User: The target is QuuD, a prophage antitermination protein Q homolog from Escherichia coli: MRDIQMVLERWGAWAANNHEDVTWSSIAAGFKGLITSKVKSRPQCCDDDAMIICGCMARLKKNNSDLHDLLVDYYVVGMTFMSLAGKHCCSDGYIGKRLQKAEGIIEGMLMALDIRLEMDIVVNNSN

The starting minibinder has 63 residues: ENISKDELLEIYMVILTELKKNGLIKSEMYKEIKSKMRETLKQPEVSEETKEIVRRFIKEVLN

Computed backbone of the complex, before any changes:
Amino acid sequence: MRDIQMVLERWGAWAANNHEDVTWSSIAAGFKGLITSKVKSRPQCCDDDAMIICGCMARLKKNNSDLHDLLVDYYVVGMTFMSLAGKHCCSDGYIGKRLQKAEGIIEGMLMALDIRLEMDIVVNNSN
Amino acid sequence: ENISKDELLEIYMVILTELKKNGLIKSEMYKEIKSKMRETLKQPEVSEETKEIVRRFIKEVLN
């Protein structure tokens, strides 16, 4: 069982520190340079894991760009539920539900790919 | 979850493109994804249109 929030937090930290990569170009007009130091300081995944997540994110962007942008805003930019709710003129609860949906889609893609992330090895080696 | 084999192949191709763009073609992950893509390509439920797309990808992008 994979902790999708841990995966996306580590990917987000990687992305924040390597933001030249193009798969999250949804750092939107009018919201520039506001990747928080909080996100940048989180543990990062390795480059291989990052490329896997970027591939899943690229597919998500093609199929549901709003959910893609939400994951980027939350996990890479570091926006709070309050900031996101304000941005989208909705409740914090709605943001939480949308995030859970986006996380589930990424988790489903990872399960279908049937590969082991390096992050998974660290967690699964606890015994 | 219920991702079709056609969709799965699309995701594999995107991942391989990203790995190649970032110079990770020697990694164990790159090799594993290539293998899984080739295995999935052989399955009968894959559409002929997708088979052609993947074969072209192998020829033009991976080589």

Where do they meet?

Reply: The binder's first two helices cover a hydrophobic patch formed by target Met51, Ile52, Met109, Ala112, Leu113 and Ile115, bordered by the charged Asp47, Asp48, Arg59 and Asp114. None of these binders has been made or tested, so structures and outcomes alike are predictions. Each step is compared with the baseline, the best design so far.

User: Binder Met29 rests against target Asp48, Ile52 and Ile115. Suppose Met29Glu is introduced. What happens to binding?

Reply: It is predicted to weaken greatly, and no reliable binding pose emerges. Glutamate probably fits badly because it brings a negative charge to two isoleucines and an aspartate.

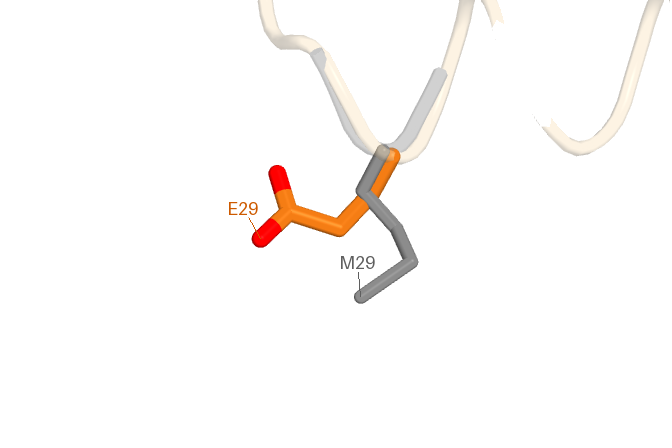
Met29Glu is shown with the old binder laid onto the new pose, the old side chain gray and the new orange; target residues, blue elsewhere, are too distant to draw. In every panel, a dashed line is a polar contact in that particular model; the text goes by what most predictions agree on, which may be fewer bonds.

User: Binder Leu24 touches target Asp47, and binder Ile33 touches target Ile52 and Ile115. Do Leu24His and Ile33Trp make a better binder?

Reply: No, a far worse one in the predictions, with no dependable placement on the target. Tryptophan may be too bulky here, though either substitution could be responsible.

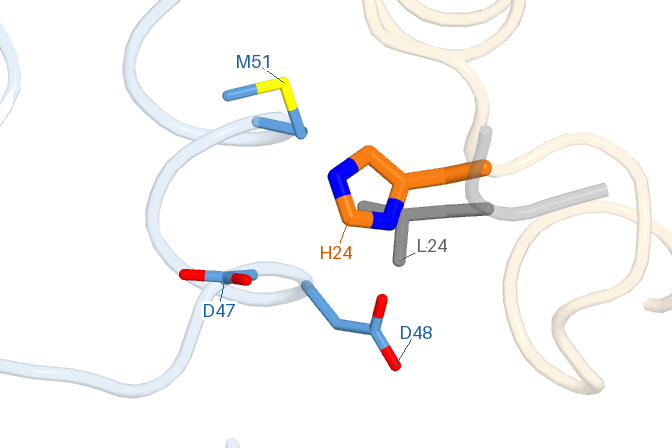
Leu24His is shown with target Asp47, Asp48 and Met51.

User: Binder Glu1 has no stable contact, while Leu8 lies against target Ala112 and Leu113. For Glu1Met with Leu8Phe, which way does binding move?

Reply: Downward: predicted binding deteriorates. The pose is too uncertain to give contacts. A rigid ring might crowd the space that leucine occupies, but its effect cannot be separated from the methionine's.

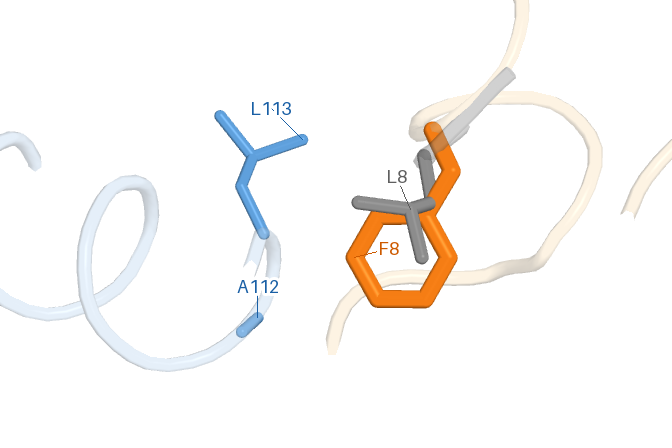
Leu8Phe is shown with target Ala112 and Leu113.

User: Binder Ile3 sits in a loop against target Met109 and Ala112. Suppose Ile3Leu comes with Glu1Ser at the free tip. What happens?

Reply: Probably little change in modelled binding, so the baseline stays. Leu3 keeps both partners and Ser1 finds none, while binder Glu18 and Lys36 lose some packing. Position 3 seems to accept either hydrophobic isomer.

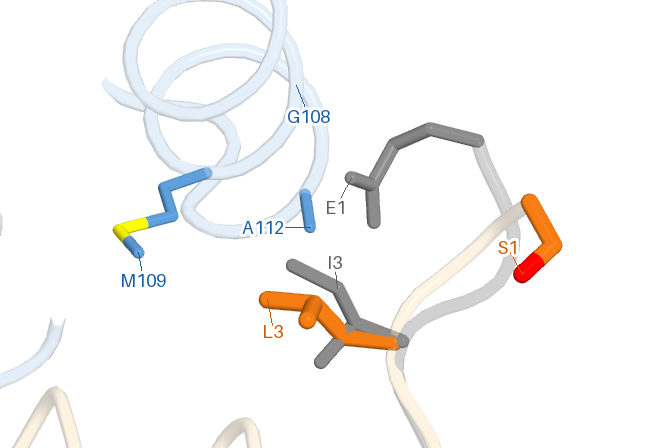
Ile3Leu and Glu1Ser are shown with target Gly108, Met109 and Ala112.

User: In the binder's first helix, Ile15 touches target Ile52 and Leu113, and Asn22 touches target Met51. Do Ile15Leu and Asn22Tyr improve the binder?

Reply: No, the predictions suggest it is probably worse. Leu15 adds target Gly55, and Tyr22 adds target Trp14, Asp21, Val22 and Asp47. However, binder Ile33 loses target Ile52, and binder Glu18 loses target Met51. New contacts at the rim may not repay disturbed packing at the centre.

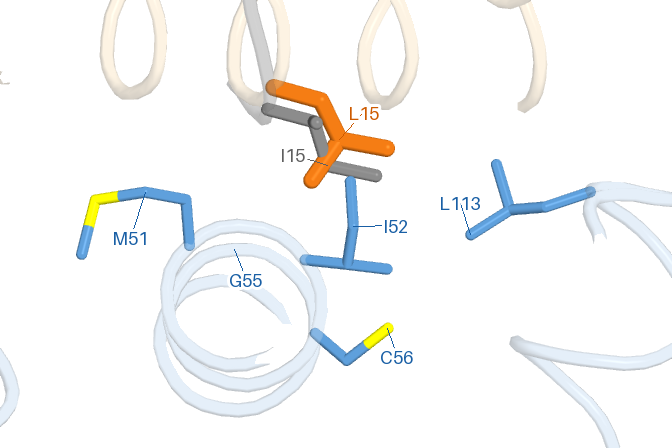
Ile15Leu is shown with target Ile52, Gly55, Leu113 and their neighbours.

User: Binder Leu19, in the first helix, meets target Asp48 and Met51. For Leu19Phe together with Ile3Leu, what is the direction of any change?

Reply: Sharply upward: predicted binding improves greatly, and both substitutions enter the baseline. Phe19 keeps the old partners and also reaches target Ile52, while binder Leu24 gains target Met51. Leu3 keeps its contacts and does little when paired with Ser1. That suggests the larger ring fills the patch more fully, although Leu19Phe is not assessed alone.

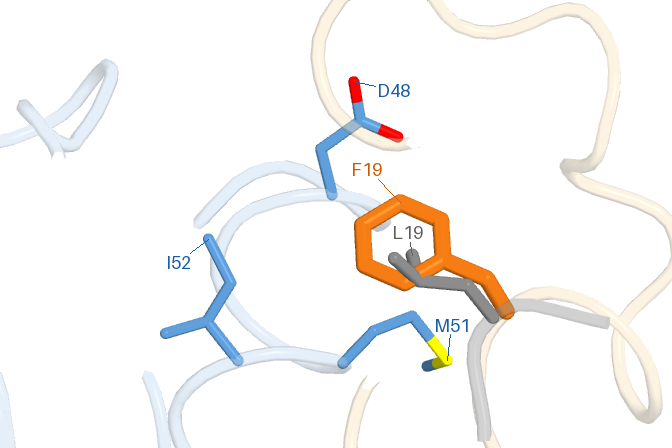
Leu19Phe is shown with target Asp48, Met51 and Ile52.

User: In this baseline, binder Leu8 touches target Ala112 and Leu113, and binder Glu10 forms salt bridges with target Arg59 and Lys62. Suppose Leu8Val and Glu10Asp are introduced. What follows?

Reply: Binding is expected to improve, and both are carried forward. Val8 touches only Ala112, and Asp10 pairs only with Arg59. Shorter side chains have less freedom to lose on binding, but the contacts themselves do not explain the gain or assign it to either substitution.

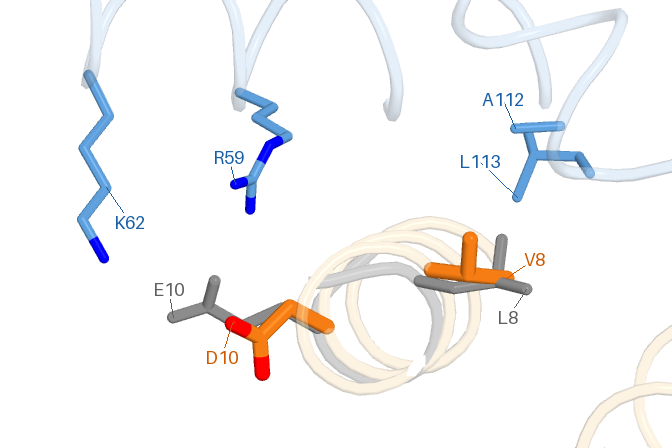
Leu8Val and Glu10Asp are shown with target Arg59, Lys62, Ala112 and Leu113.

User: Binder Asn22 leans on target Met51, and binder Met29 on target Asp48, Ile52 and Ile115. Does Asn22Arg with Met29Glu make a better binder?

Reply: No, a far worse one is predicted, without a trustworthy pose. Met29Glu alone has the same effect on the starting design, making it the likely cause.

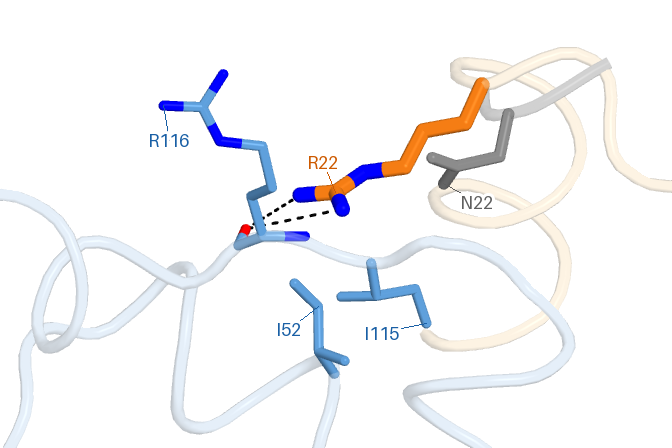
Asn22Arg is shown with target Ile52, Ile115 and Arg116, the old binder laid onto the new pose.

User: Ser27, in the loop between the two binder helices, hydrogen bonds to target Asp48. For Ser27Thr, which way does binding go?

Reply: Slightly downward, as computed. Thr27 keeps the hydrogen bond and also presses against Asp48, but binder Ile15 loses target Leu113. The extra methyl group may nudge the binder out of register.

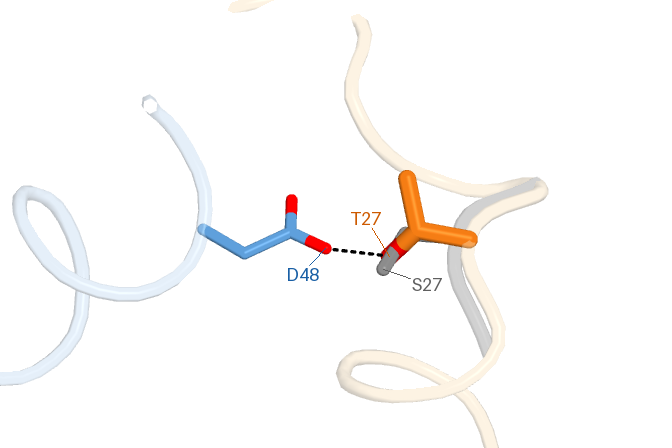
Ser27Thr is shown with target Asp48.

User: Binder Tyr12 lies against target Leu113 and hydrogen bonds to its backbone, while binder Ile33 covers target Ile52 and Ile115. Suppose Tyr12Asn and Ile33Glu are made. What happens?

Reply: Predicted binding weakens greatly. Asn12 still touches Leu113 but lacks the hydrogen bond, and Glu33 keeps only Ile115. Binder Glu7 also loses its salt bridge to target Arg59, although hydrogen bonds appear at target Thr23 and Trp24. Both the shorter reach at position 12 and a charge on the hydrophobic patch could contribute.

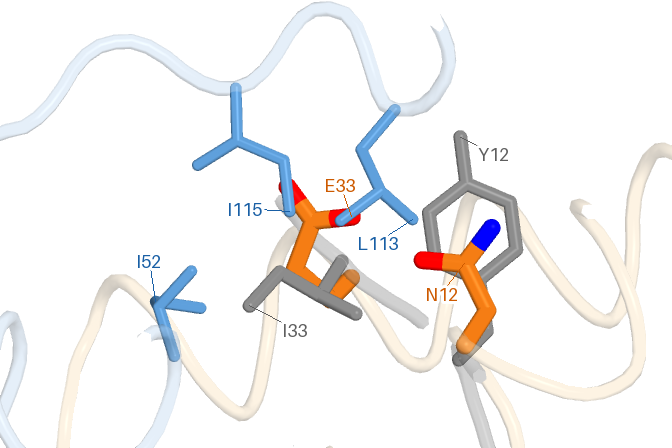
Tyr12Asn and Ile33Glu are shown with target Ile52, Leu113 and Ile115.

User: Binder Phe19 contacts target Asp48, Met51 and Ile52, and binder Asn22 shares Met51. Do Phe19Tyr and Asn22Arg make a better binder?

Reply: No, it is predicted to be about the same, and neither is kept. Tyr19 hydrogen bonds to Asp48 but gives up Ile52. Arg22 gains a salt bridge and a backbone hydrogen bond with target Asp21, while binder Glu7 loses target Arg59. The gains and losses may cancel.

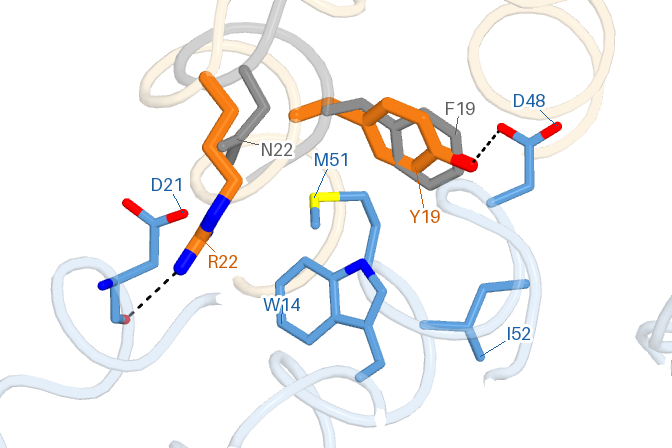
Phe19Tyr and Asn22Arg are shown with target Trp14, Asp21, Asp48, Met51 and Ile52.

User: Binder Thr17 has no lasting contact, whereas Met29 sits on target Asp48, Ile52 and Ile115. For Thr17Phe with Met29Glu, what is the direction of change?

Reply: Steeply downward in the predictions. Phe17 finds no steady partner either, and Glu29 lies close to target Asp48 and Asp49. Binder Asp10, Ile11 and Val14 also lose contacts. Repulsion between like charges would fit every variant carrying Met29Glu.

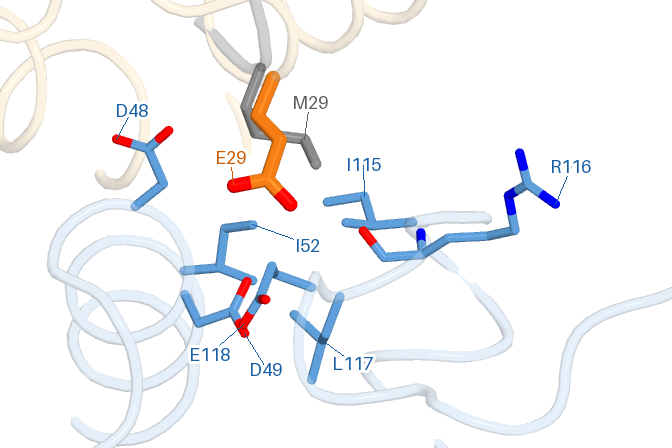
Met29Glu is shown with target Asp48, Asp49, Ile52, Ile115 and nearby residues.

User: Binder Leu24 touches target Asp47 and Met51, and binder Ile33 spans target Ile52 and Ile115. Suppose Leu24Arg and Ile33Val are introduced. How does binding respond?

Reply: It is expected to weaken. Arg24 keeps its neighbours and forms salt bridges with target Asp47 and Asp48, but the smaller Val33 no longer reaches Ile52. Surface salt bridges compete with water and may not make up for lost packing, though the pair leaves the cause open.

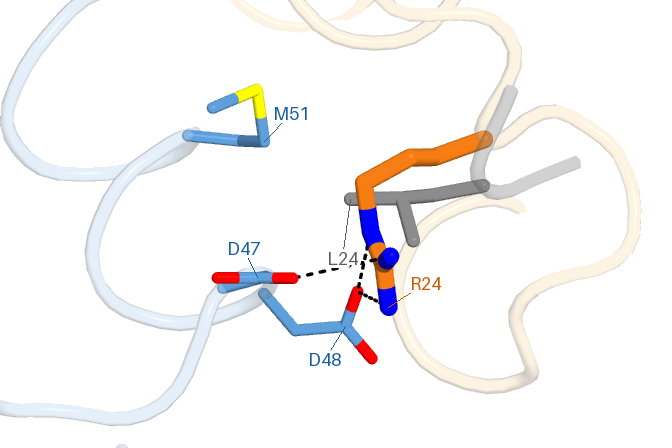
Leu24Arg is shown with target Asp47, Asp48 and Met51.

User: With binder Asn22 on target Met51 and binder Ile33 on the same two isoleucines, do Asn22Val and Ile33Leu improve matters?

Reply: No, modelled binding is probably worse. Val22 adds target Thr23, but Leu33 keeps only target Ile115, which binder Met29 now loses. Binder Leu24 also parts from Met51. Shape may matter at position 33 as well as hydrophobicity, although Val22 could share responsibility.

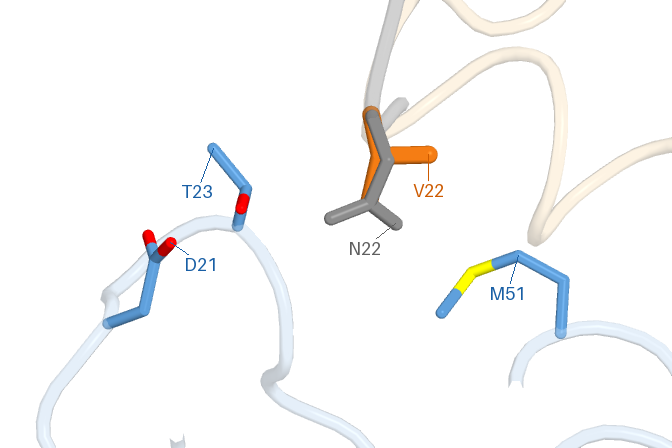
Asn22Val is shown with target Asp21, Thr23 and Met51.

User: Binder Glu1 still has no steady partner. For Glu1Ser alone, which way does binding move?

Reply: Slightly upward in the predictions, so Ser1 joins the baseline. It makes no stable contact either, leaving this small gain unexplained.

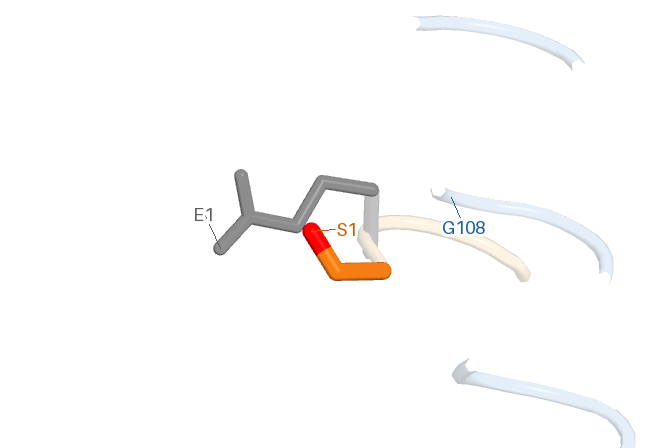
Glu1Ser is shown with target Gly108.

User: Binder Asn22 touches only target Met51. Suppose Asn22Arg is introduced by itself. What happens?

Reply: Little change is predicted, and the baseline stands. Arg22 keeps Met51, hydrogen bonds to target Asn18 and forms salt bridges with target Asp21 and Asp47. The cost of ordering a long side chain and shedding its water may offset these additions.

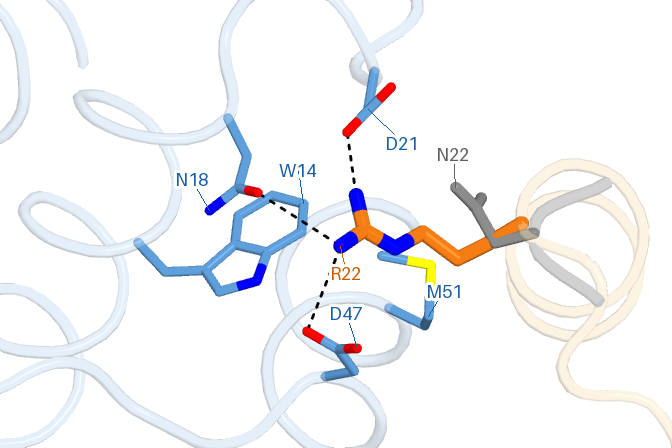
Asn22Arg is shown with target Trp14, Asn18, Asp21, Asp47 and Met51.

User: Which design comes out best overall?

Reply: The one carrying Glu1Ser, Ile3Leu, Leu8Val, Glu10Asp and Leu19Phe, which has a confidently modelled interface and is predicted to bind far better than the start: SNLSKDEVLDIYMVILTEFKKNGLIKSEMYKEIKSKMRETLKQPEVSEETKEIVRRFIKEVLN

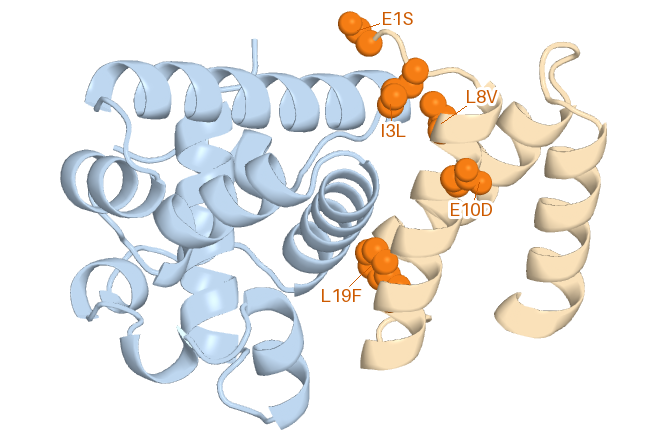
The final complex shows the target in pale blue and the binder in pale orange, with side chains that differ from the start as orange spheres.

User: What does this target want from a binder?

Reply: The predictions favor closely fitted hydrophobic cover for its central patch. Binder Ile11 and Ile15 meet target Leu113, an aromatic Phe19 reaches across target Met51 and Ile52, and binder Met29 and Ile33 bridge target Ile52 and Ile115. Position 3 accepts leucine or isoleucine, and a compact Val8 is favored in combination with Asp10.

Around that core, the favored design keeps acidic residues at binder positions 7 and 10 facing target Arg59. It also pairs binder Tyr12 with the backbone of target Leu113, binder Ser27 with target Asp48, and binder Lys36 with target Asp114.

The clearest thing to avoid is a negative charge at binder position 29. Replacing Ile33 also looks risky, although every such variant carries a second substitution. Extra polar contacts at the rim, such as those of Arg22, bring no predicted gain by themselves, so preserving the packing around target Ile52 appears to matter more.